Substitutions in a nanobody against a TonB C-terminal domain-containing protein

The target is a TonB C-terminal domain-containing protein from Oxalobacteraceae.

Target sequence: MERTPPRTPAAIQLAANIDAYKSLAAQQIMAANGAYTFNGRLPPLLPAIVVLDLSVGPDGELKSVRVHRSRDSEASAAALAAVRRVQELFPPAAHLMHRHARTFDFSETFLFNEQYRFQLRTLSGPQ

Starting nanobody, numbered sequentially along the chain: QVQLQESGGGLVQAGDSLRLSCTTSGSIFRILVMGWFRQAPGEEREFGASINSDGRTNYADSVKGRFTISRDNAKNTVYLQMNSLKAEDTAVYYCAAVVLLRGGGLRYRMYWGQGTQVTVSS

Co-folded model of the target and the binder:
């Protein structure tokens, strides 16, 4: 399925480091997926966990998204769809890339509840 | 095209202040964010500070409280006020700008200056 080309976000931040980049990217994923997330504490036993590998270009264009680790094909499809719902460029990545690298690569972990709604590990915490 | 020109670098002593300037020129539709990075010998370039079009600023932990980024939109210039300089601040300082390119499916690009040397002696 061909993706609609992404838009430039209304507000741009330069991430200071890789952790900040992952937080900004995770916030964009959450903002695009309001109907598919849940609030509050993680369940004691998570029904599904999906690790995705994302690659973005220096300008934040998503180049690829792949399932790295999952035991649940429905959760895998949901996680991939969640990333593909982001209609804006991810944050600029050029300043975080090694010389001659063509992409900035990072992972995100989707933590699903029993209703197949998710939180992202990057943003999950005591709050 | 877009050109960024840094100025204000030099040799100073620990505890001193310096103010860097970066002037942007060329065919720019809109500047979305400007920032300062630095690269010490043998190290990778690291983020220092940024200021976006809304005026929001962001700082690396290593410089927070000592460095202040500001801008003068009338002059297309961004400044980095560096106070309480330390030997570990010695680096080439690069200005960067993320600009919006005009056209369908608008895409932004990042441009870099050539760098200005800041050397802090103890």

All structures and effects on binding here are a prediction model's presumably sensible guesses, and none has been measured.

Here is the call for the first trial, S50->P + R107->G + M110->L: predicted binding is far down. In the starting binder, S50 and M110 lie against target L14, M110 also meets target A94 and H95, and R107 forms salt bridges with target D59 and E61. The variant cannot be placed reliably, so its contacts are unknown. Proline removes a backbone hydrogen bond donor and glycine loosens a loop, so either might disturb the binding surface.

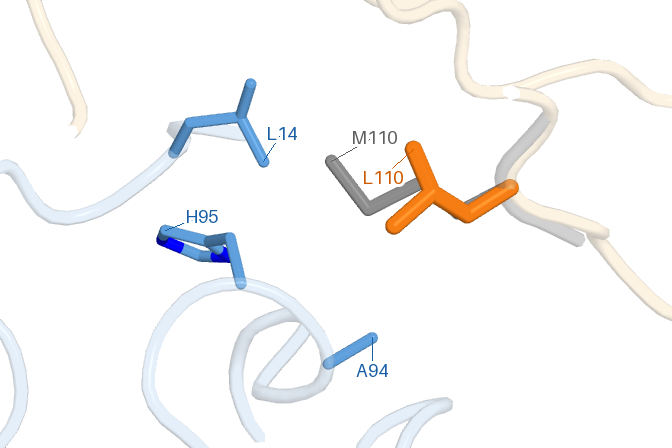
M110->L laid onto the starting pose, with the old side chain gray, the new one orange, and target L14, A94 and H95 blue. The close-ups each come from a single predicted structure, whose polar contacts are dashed; the text follows the consensus of the predictions, so the two can differ.

Now, when it comes to L32->E + S50->E + R107->K, modelled binding gets much worse. Binder L32 and S50 originally touch target I12 and L14, respectively, and no dependable arrangement emerges after the change. Lysine keeps the positive charge at 107, so the likelier trouble is placing charged glutamates beside those hydrophobic target residues.

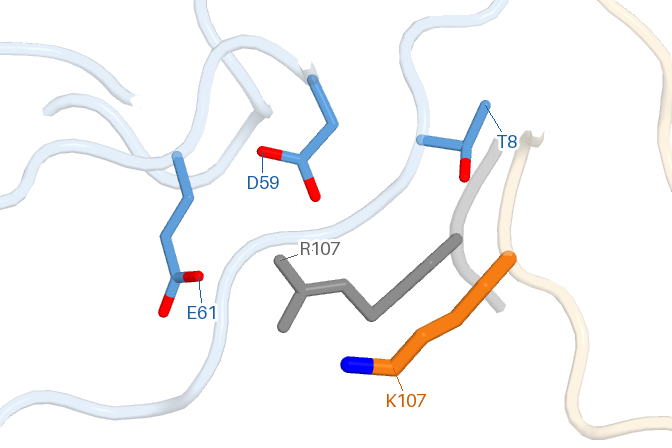
R107->K laid onto the starting pose, near target T8, D59 and E61.

Against the target, L100->F + Y108->K makes for a far worse predicted binder. Binder L100 only grazes target T8, but Y108 nestles among target I12, D59, L89 and P92 and hydrogen bonds to the backbone of D59 and F90. The variant's position is uncertain. Removing that ring with nothing to take over its packing may be the main cost.

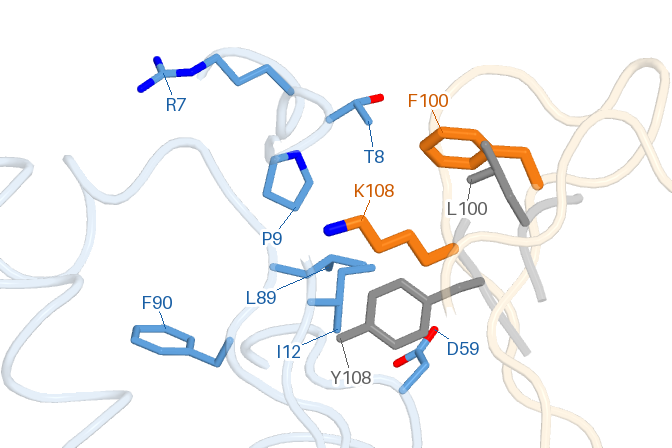
Y108->K + L100->F near target T8, I12, D59, L89 and F90.

The call for N58->Q + V98->F + Y108->R is that predicted binding is up. In CDR3, V98 touches only target P92, whereas F98 also reaches I12 and D59. Binder R108 gives up the tyrosine's backbone hydrogen bonds but stays against target L89, forms a salt bridge with D59 and hydrogen bonds to T8. Binder Q58, like the asparagine before it, only brushes the target.

The phenylalanine plausibly takes over the aromatic packing while the arginine serves the polar partners, although no substitution is tested alone. The gain comes even though binder R107 loses its salt bridges and L106 its backbone hydrogen bond to target T8. This variant replaces the starting design as the running best.

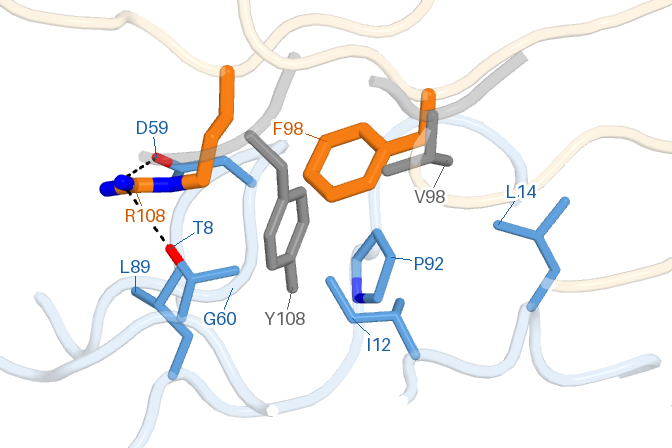
Y108->R + V98->F among target T8, I12, D59, L89 and P92.

With L32->E + N52->G + F98->N, computed binding gets much worse. In the running best, L32 rests on target T8 and I12, N52 hydrogen bonds to the backbone of target I12, and F98 covers target I12, D59 and P92. The variant has no trustworthy placement, perhaps because polar side chains replace the hydrophobic cover around target I12.

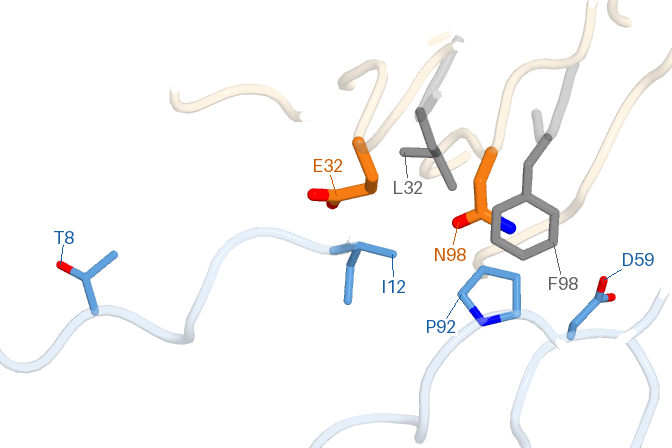
F98->N + L32->E near target T8, I12, D59 and P92.

Against the target, R30->W + Q58->H makes for a worse binder in the prediction. Binder R30 has no steady partner, while W30 lies on target P5. Binder H58 turns a glancing touch into packing and a hydrogen bond with target Q13. The nanobody also shifts, bringing its F29 onto target R3 and breaking the hydrogen bond from its R108 to target T8. The added contacts apparently do not repay the rearrangement, and neither substitution is kept.

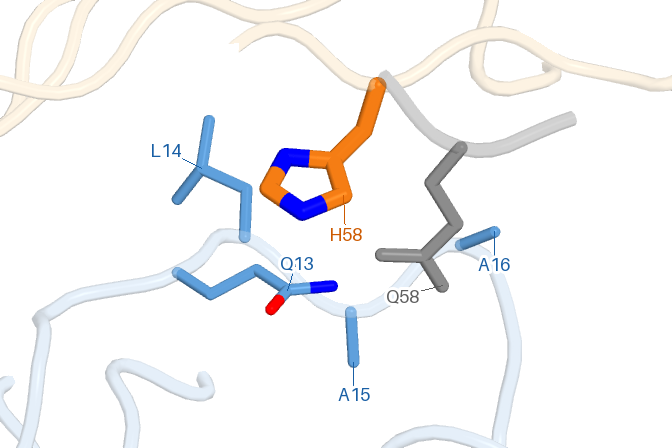
Q58->H beside target Q13, L14, A15 and A16.

Here is the call for V33->L + S50->M: expected binding is sharply down. Both original binder residues press against target L14, and both replacements are larger. No reliable complex shows the new contacts, but crowding around that leucine is a reasonable inference.

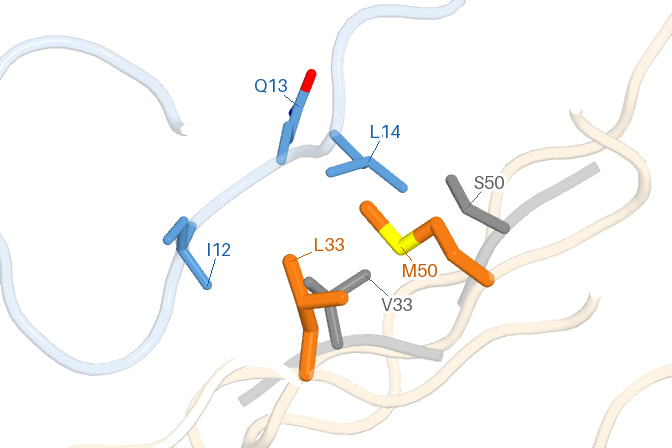
V33->L + S50->M beside target I12, Q13 and L14.

When it comes to L32->T + Q58->W, predicted binding gets far worse. Binder L32 sits on target T8 and I12, and Q58 skims target Q13 and L14, while the variant finds no convincing fit. Threonine may offer too little hydrophobic surface, or tryptophan may be too bulky for its site.

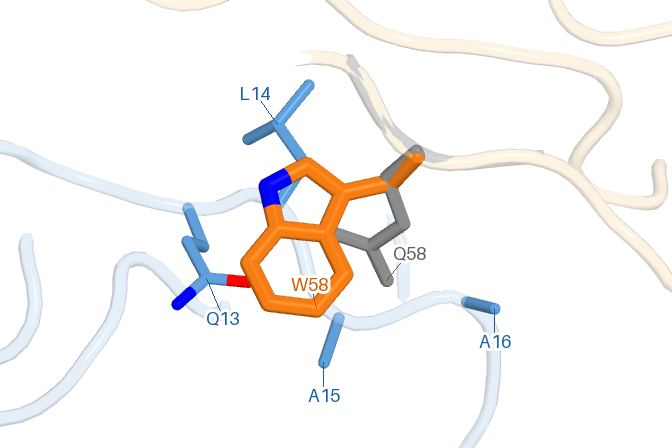
Q58->W laid onto the earlier pose, near target Q13, L14, A15 and A16.

The combination R30->V + L32->R + N52->M makes for a much weaker modelled binder, with no clear docking position. Binder R30 has no stable contact to lose. The more likely costs are a charge where L32 meets target I12, and a methionine unable to reproduce the hydrogen bond from N52 to the target backbone.

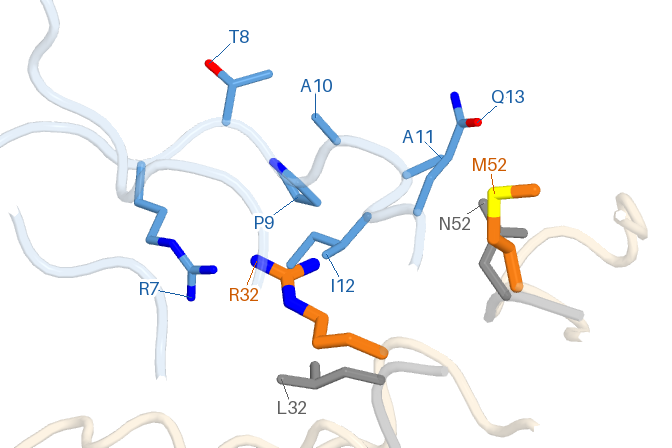
N52->M + L32->R near target T8, A10, A11, I12 and Q13.

For F98->H + M110->F, the call is that predicted binding is far down. Binder F98 lies against target I12, D59 and P92, and M110 against target A94, but where their replacements sit is unresolved. Histidine is a smaller, more polar ring for a largely hydrophobic patch, and rigid phenylalanine may not fit where methionine can bend.

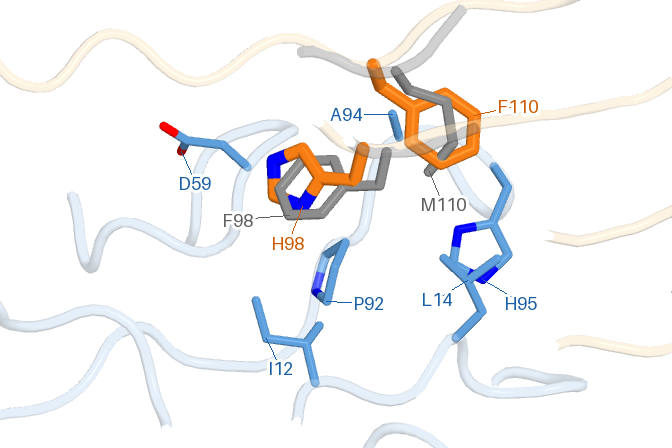
M110->F + F98->H near target I12, D59, P92, A94 and H95.

Now, with F98->M + M110->A, computed binding gets much worse. The same contacts are at stake, and again the complex is uncertain. Both replacements are nonpolar, which suggests that hydrophobicity alone is insufficient: the flat ring at 98, the reach at 110, or both may matter.

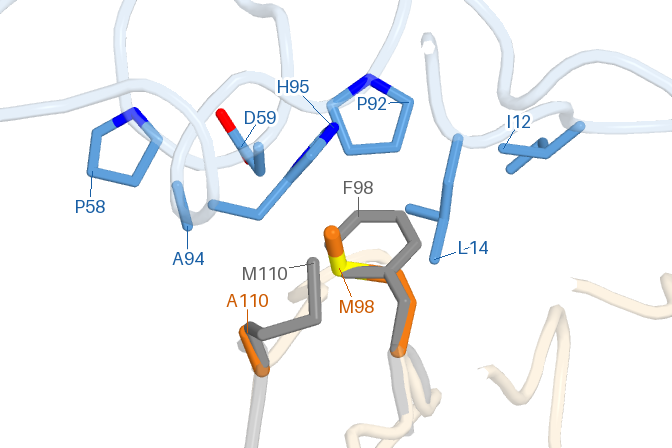
F98->M + M110->A laid onto the earlier pose, near target I12, D59, P92 and A94.

Against the target, V33->A + N52->S makes for a far better predicted binder. Where V33 touches only target L14, the smaller A33 meets both I12 and L14. Binder S52 gives up the asparagine's hydrogen bond to the backbone of target I12 and rests on Q13. Nearby, binder S50 gains a hydrogen bond to the backbone of target L14, and binder F47 gains packing on target L14 and A15. Binder F37 lets go of target L14, and binder M110 of target A94.

Smaller side chains seem to let this target loop settle closer against the nanobody, though the credit cannot be divided between them. Both substitutions join the running best.

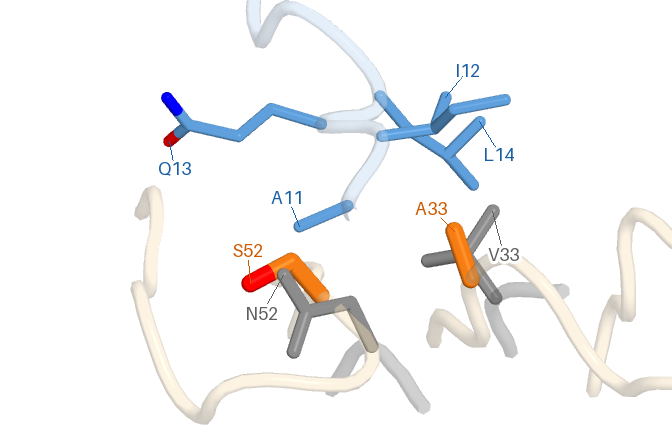
V33->A + N52->S beside target A11, I12, Q13 and L14.

Here is the call for L32->Y + A33->T + S52->R: modelled binding is steeply down. Together, the outgoing residues line target T8, I12, Q13 and L14, and the variant cannot be positioned with confidence. Every replacement is larger, which could push the target loop away.

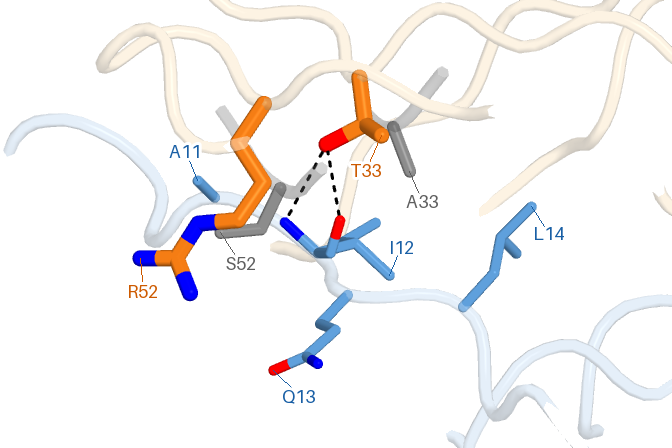
S52->R + A33->T beside target A11, I12, Q13 and L14.

When it comes to L32->Y + S50->T + R108->Y, predicted binding gets far worse, leaving no dependable picture of the new contacts. Tyrosine cannot keep the salt bridge from binder R108 to target D59, and although it fits in the starting design, it may now compete with binder F98 for room. Added bulk at 32 and 50 could also crowd target I12 and L14.

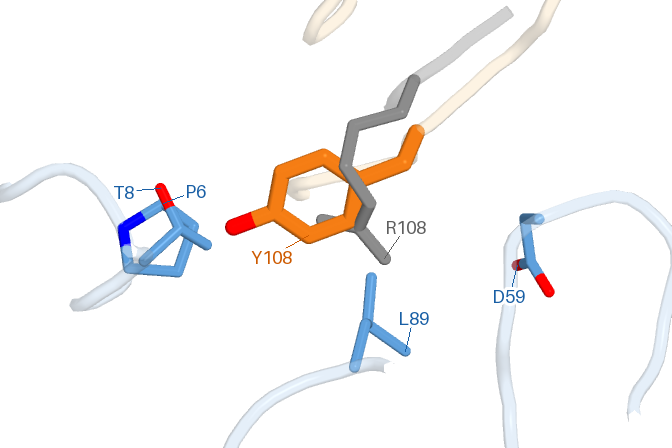
R108->Y near target P6, T8, D59 and L89.

Against the target, R56->L + R108->W + M110->E is expected to make a much worse binder. In the running best, R56 leans on target Q13, R108 pairs with target D59, and M110 touches target L14. The variant has no settled placement. Removing positive charge near an aspartate while adding negative charge beside a leucine is a plausible cause.

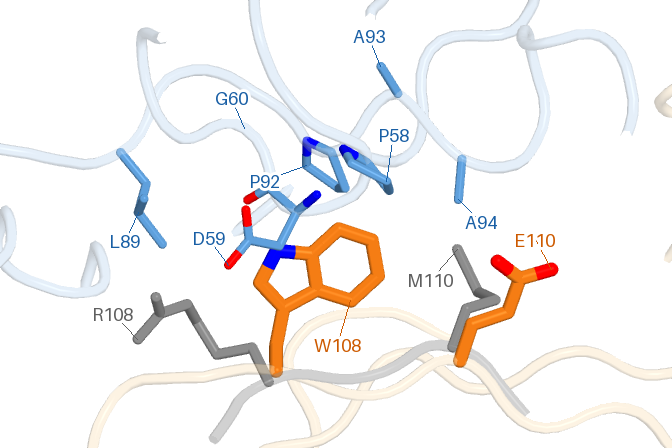
R108->W + M110->E laid onto the earlier pose, near target D59, L89, P92 and A94.

The call for S52->L + Q58->N + F98->L is that computed binding is far down, with the binding geometry unresolved. In the running best, Q58 now lies on target A15 and hydrogen bonds to the backbone of A16, which the shorter asparagine may not reach. Leucine could also crowd target Q13 at binder position 52, and cover target I12 and P92 less well than the ring at 98.

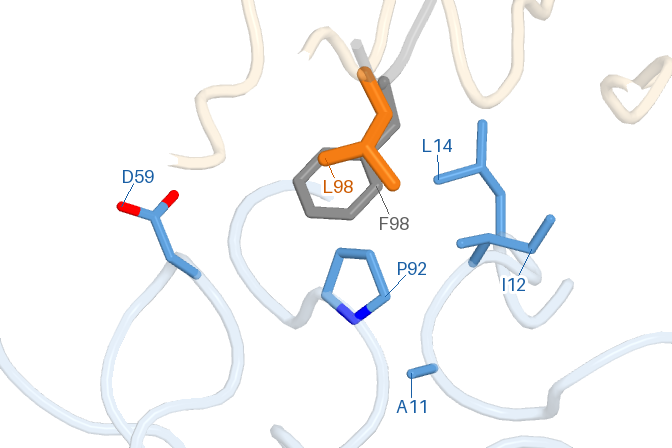
F98->L near target I12, L14, D59 and P92.

Now, with R56->Q + Q58->N + M110->Y, predicted binding gets much worse. The original residues contact the target stretch from Q13 to A16, and no credible complex emerges without them. Shortening 58 is again a suspect, as is a ring at 110, but the contacts cannot separate these explanations.

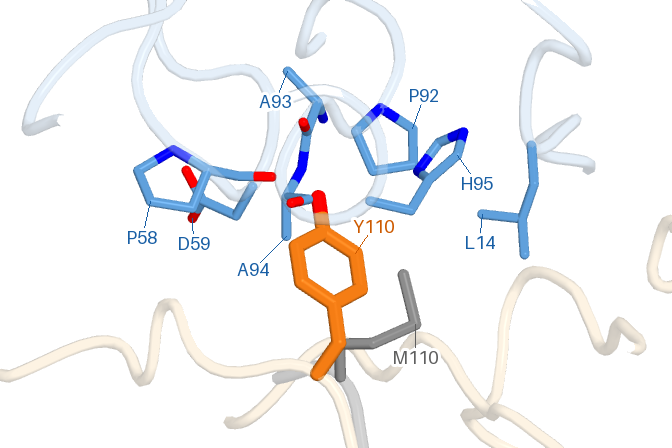
M110->Y laid onto the earlier pose, near target L14, P92, A94 and H95.

The best design overall carries V33->A + N52->S + N58->Q + V98->F + Y108->R. It is predicted to bind far better than the starting nanobody, and its interface is modelled with confidence.

Final sequence: QVQLQESGGGLVQAGDSLRLSCTTSGSIFRILAMGWFRQAPGEEREFGASISSDGRTQYADSVKGRFTISRDNAKNTVYLQMNSLKAEDTAVYYCAAFVLLRGGGLRRRMYWGQGTQVTVSS

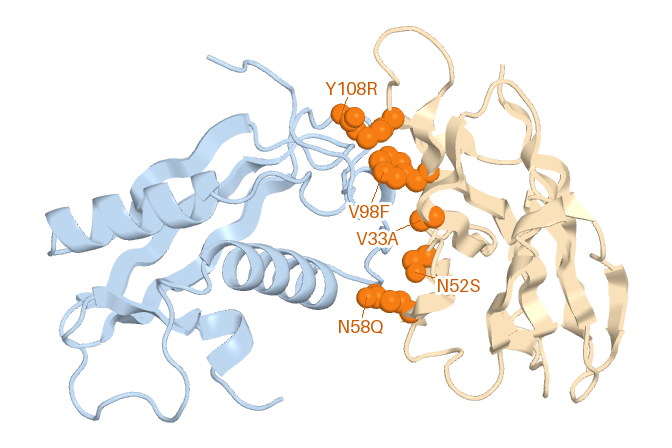
The final complex, with the target pale blue, the binder pale orange and the side chains that differ from the start as orange spheres.

The predictions favor a binder that makes room for the target loop from A10 to A16, surrounding its I12 and L14 with nonpolar groups and hydrogen bonding to its backbone. On the binder, that means small side chains at 33, 50 and 52, hydrophobic support from L32, F47 and M110, and hydrogen bonds from S50, S53 and Q58. They also favor phenylalanine at 98 spanning target I12 and P92, together with arginine at 108 for target D59 and T8, while framework F37 and W112 rest on target H95.

Since the substitutions all come in groups, the cautions are inferences. The predictions argue against bulk at binder positions 33, 50 and 52, charge or polarity at 32, a smaller or more polar replacement for F98, shortening Q58 once it reaches the target backbone, and trading the flexible M110 for a ring or a charge.